User: The target is a HEPN domain-containing protein: MVDSSRYEDWLKMAQKDLRGAKILFEAAGTEELVAFHCQQAVEKYLKAFLIKETGMLHGGHYLMGLLKKCYKINPDFEKFTNHIAYLNSFYIETRYPSSEGLVVEEEDAKKCIEYASEVLAYIF

The starting nanobody is: QVQLQESGGGLVQAGGSLRLSCAASGSTRFIDTMGWYRQAPGKEREFVAGITKGGRTDYADSVKGRFTISRDNDTVYLQMNSLKPEDTAVYYCAATDIPGPPSTGEYYYWGQGTQVTVSS

Advisor: All structures and binding outcomes here are predictions, with no affinity measurements behind them.

User: Numbering each chain sequentially, what do the binder mutations D97L and P101K do in the first round?

Advisor: The predicted effect is negative. In CDR3, D97 forms a salt bridge with target R19 and a backbone hydrogen bond with target K22, while P101 rests against target I123. The variant has no reliable pose. Leucine cannot keep the salt bridge, but either mutation could be responsible.

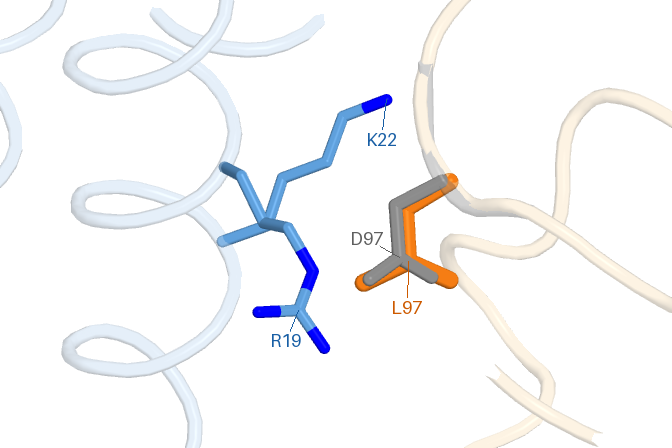
D97L overlaid on the earlier pose, with the old side chain gray, the new one orange and target R19 and K22 blue. Here and below, any dashes link polar atoms that lie close in one sampled model; the description keeps to bonds found in a majority of the models.

User: What about D97Q alone?

Advisor: Predicted affinity decreases. The new contacts are uncertain, but glutamine is polar without being charged, which suggests that polarity alone cannot replace the charge pairing with target R19.

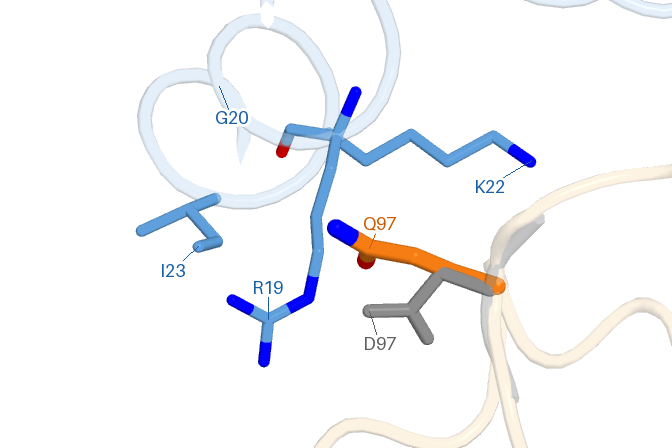
D97Q overlaid on the earlier pose, near target R19, K22 and I23.

User: And R29S, in CDR1?

Advisor: It scores below the starting design. R29 lies against target F25, and serine is probably too short to cover that ring, though the variant cannot be placed with confidence.

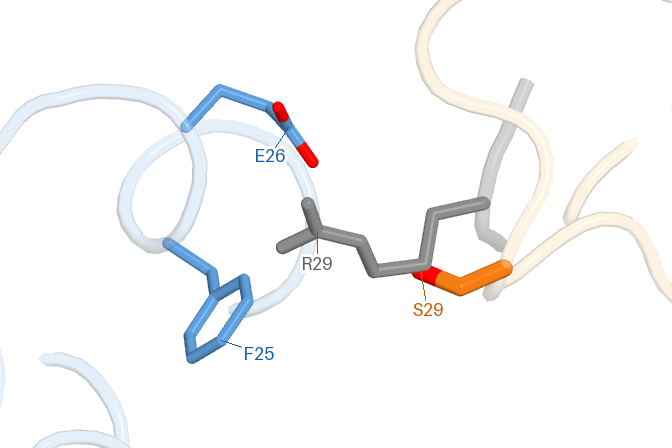
R29S beside target F25 and E26.

User: How does P99G fare?

Advisor: It comes out behind in the prediction. P99, in CDR3, nestles against target L18, L120 and A121. No dependable pose emerges for glycine, which plausibly gives up that nonpolar contact and loosens the loop.

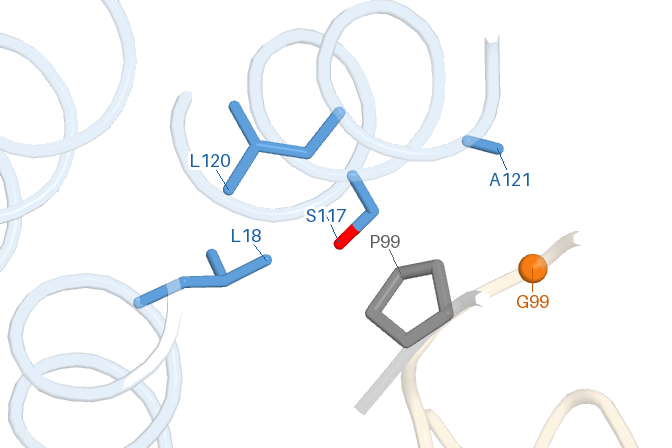
P99G with target L18, S117, L120 and A121.

User: What if F30H, I98V and P101E come together?

Advisor: This variant is expected to be a weaker binder. F30, in CDR1, touches target K22, F25 and I113, while I98 meets target Q15 and R19, and P101 meets target I123. Reduced hydrophobic contact is a possible cause, but the new pose is unresolved and the three effects cannot be separated.

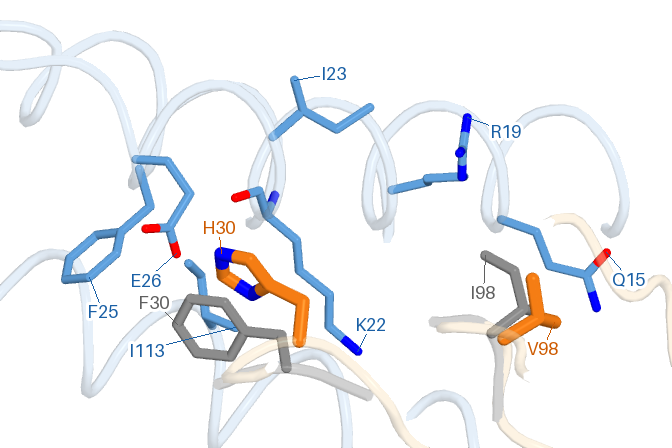
F30H and I98V overlaid on the earlier pose, with target residues including Q15, R19, K22 and F25.

User: What does D97E do?

Advisor: Predicted affinity increases, and this becomes the working design. E97 keeps the salt bridge to target R19 and the backbone hydrogen bond to target K22, and now also packs against both. Unlike leucine or glutamine, glutamate preserves the charge, and its extra methylene seems to improve the fit.

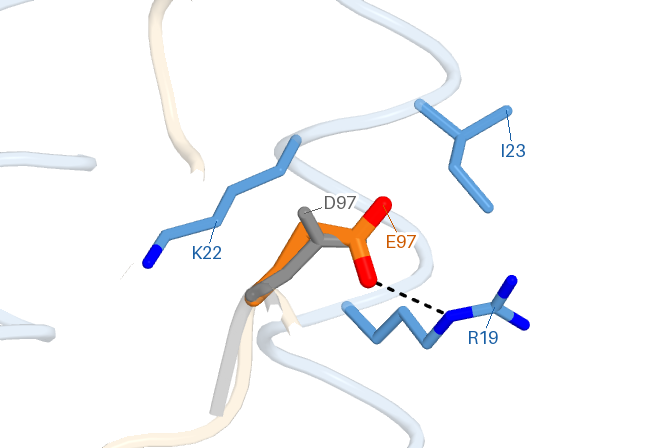
D97E with target R19, K22 and I23.

User: With E97 in place, what about I98Q?

Advisor: It scores far below the working design. I98 leans on target Q15 and R19, probably against their aliphatic portions. A flexible, polar glutamine may suit that surface poorly, though its placement is uncertain.

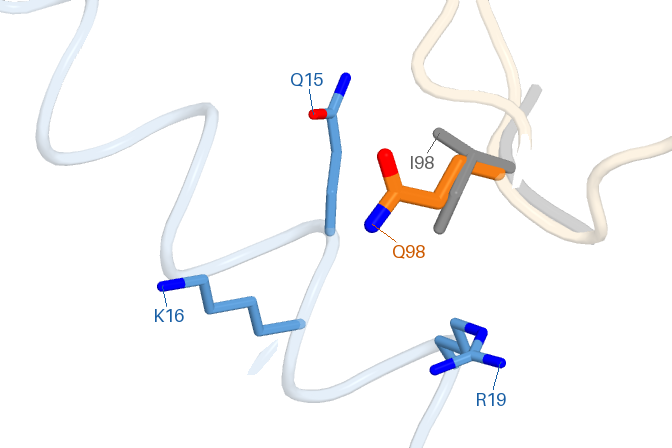
I98Q overlaid on the earlier pose, near target Q15, K16 and R19.

User: How does a round with S27H and T33I turn out?

Advisor: The pair comes out ahead in the prediction, and both CDR1 mutations are kept. S27 only grazes target E26, whereas the larger H27 settles against it. Position 33 makes no lasting target contact before or after. Histidine offers the visible explanation, but an indirect contribution from I33 remains possible.

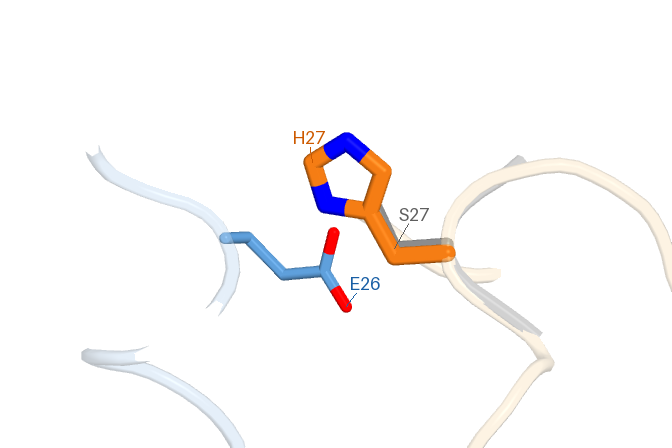
S27H beside target E26.

User: And H27S combined with Y108I?

Advisor: The predicted effect is strongly negative. The mutations remove the histidine lying against target E26 and the CDR3 aromatic ring lying against target R19, leaving no trustworthy pose. Aromatic rings often pair well with arginine, but either loss could matter.

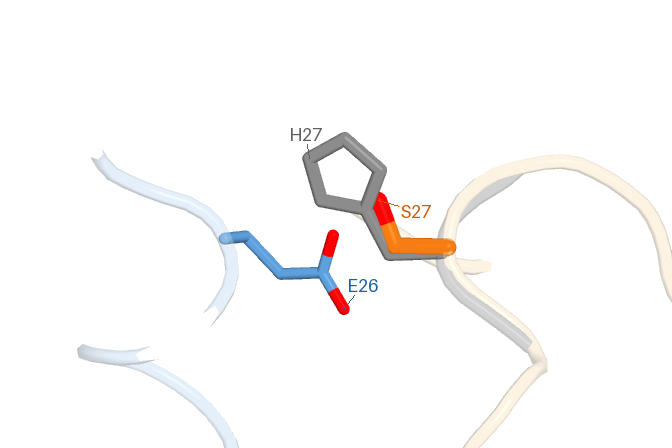
H27S overlaid on the earlier pose, beside target E26.

User: What happens with F30L?

Advisor: Predicted affinity decreases sharply. F30 sits among target K22, F25 and I113 and makes a backbone hydrogen bond to that lysine. Leucine's contacts are unresolved, but the result suggests that this site needs a larger or aromatic side chain as well as a hydrophobic one.

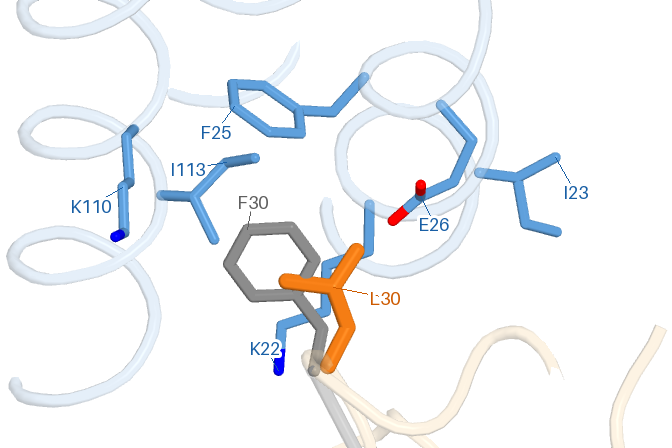
F30L overlaid on the earlier pose, with target residues including K22, F25 and I113.

User: How about I98P?

Advisor: It comes out far behind in the prediction, without a reliable pose. Proline probably cannot reproduce isoleucine's fit against target Q15 and R19, and it may distort the loop next to the binder's P99.

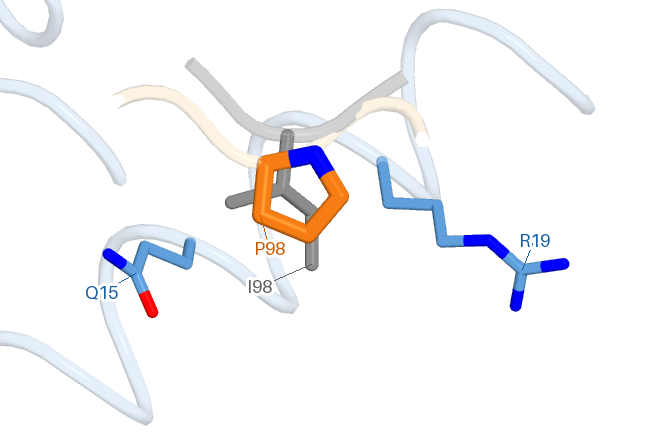
I98P overlaid on the earlier pose, near target Q15 and R19.

User: What do R29K, F30A and R56V do together?

Advisor: The variant is expected to be a much weaker binder. In the working design, R29 touches target F25 and forms a salt bridge with target E26, F30 occupies its usual site, and R56 in CDR2 meets target I123. The new contacts are unclear. Losing the ring would fit the F30L result, but all three mutations may contribute.

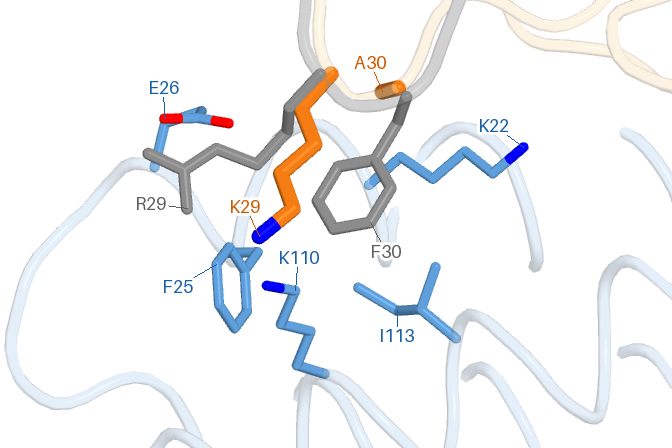
F30A and R29K overlaid on the earlier pose, with target residues including K22, F25, E26 and I113.

User: What is the effect of P99S?

Advisor: Predicted affinity decreases greatly, and the binder has no convincing placement. Like glycine, serine lacks the rigid nonpolar ring that appears to suit target L18, L120 and A121.

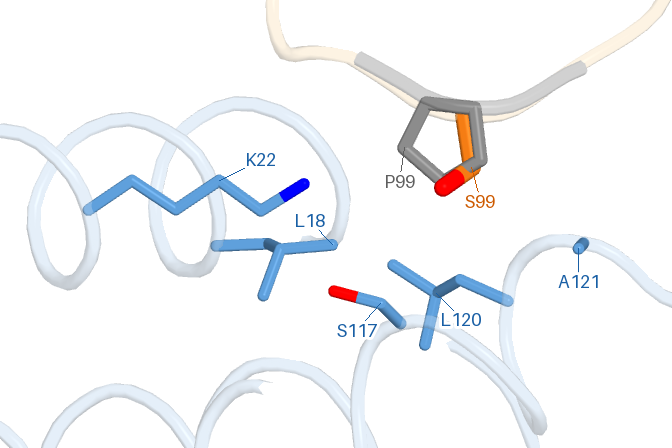
P99S overlaid on the earlier pose, with target residues including L18, L120 and A121.

User: And P99S together with H27T?

Advisor: That also scores far below the working design, where H27 contacts target E26 and P99 covers the patch around target L120. The new pose is uncertain, and since P99S alone causes a large drop, this round says little about threonine.

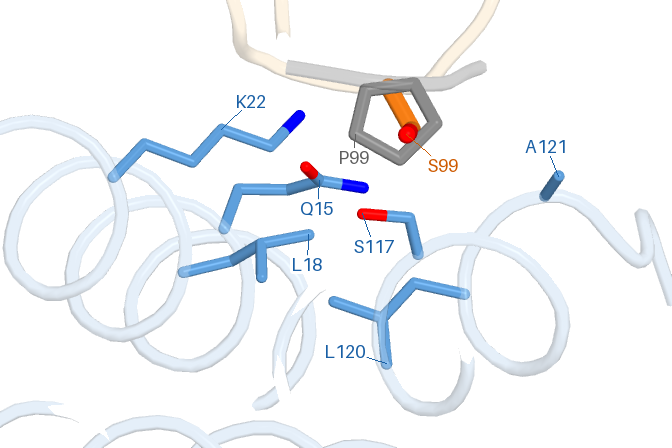
P99S among target residues including L18, S117, L120 and A121.

User: What about P101I?

Advisor: The predicted effect is positive, so I101 joins the working design. Both proline and isoleucine touch target I123, so the contacts alone do not explain the gain. A branched hydrophobic side chain may simply fit there better.

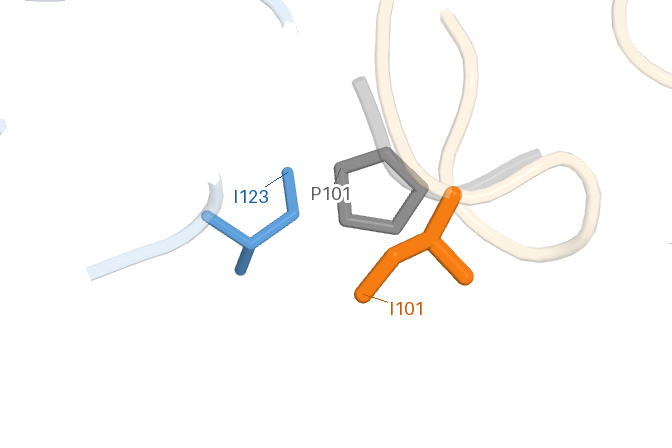
P101I beside target I123.

User: How do F30W, T52S and Y108F fare?

Advisor: Together they score above the working design, and all three are kept. W30 retains phenylalanine's contacts, reaches target K110 and E114, and adds a hydrogen bond to target E26. F108 lies against target R19 as tyrosine does, and position 52 has no persistent target contact either way. The larger indole is a plausible source of the gain, but no variant isolates it.

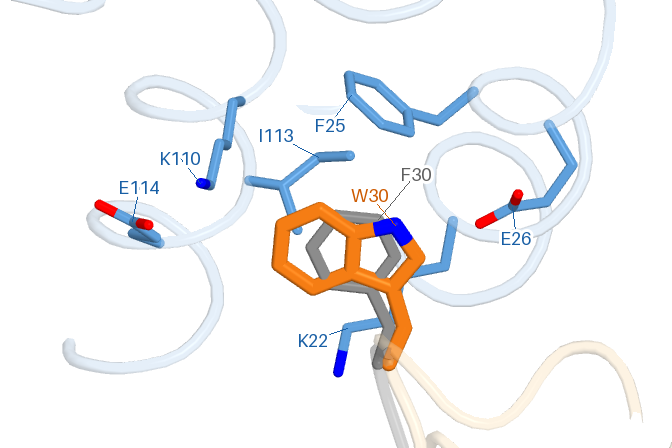
F30W with target K22, F25, E26, K110, I113 and E114.

User: Which design is best overall?

Advisor: The one carrying S27H, F30W, T33I, T52S, D97E, P101I and Y108F. It is expected to be a much stronger binder than the start, and its interface is modelled with confidence.

Its sequence is: QVQLQESGGGLVQAGGSLRLSCAASGHTRWIDIMGWYRQAPGKEREFVAGISKGGRTDYADSVKGRFTISRDNDTVYLQMNSLKPEDTAVYYCAATEIPGIPSTGEYFYWGQGTQVTVSS

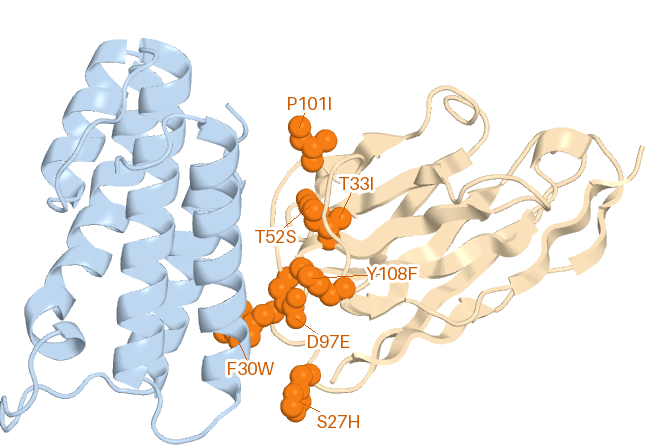
The whole final complex, with the target pale blue, the binder pale orange and side chains that differ from the start as orange spheres.

User: What does this target want from a binder?

Advisor: The predictions favor an interface carried by CDR1 and CDR3. In CDR3, they favor an acid at 97, preferably glutamate, to pair with target R19. Next come isoleucine at 98 against target Q15 and R19, proline at 99 on target L18, L120 and A121, and isoleucine at 101 beside target I123. The best design also surrounds target R19 with an aromatic ring at 108 and a hydrogen bond from Y109, a position never varied.

In CDR1, they favor arginine at 29 against target F25 and a large aromatic at 30 among target K22, F25 and I113. Tryptophan there and histidine at 27, both reaching target E26, look useful, though each arrives alongside other mutations.

The predictions argue against neutralizing 97, shrinking 29 or 30, putting glutamine or proline at 98, or trading the proline at 99 for a small, flexible residue.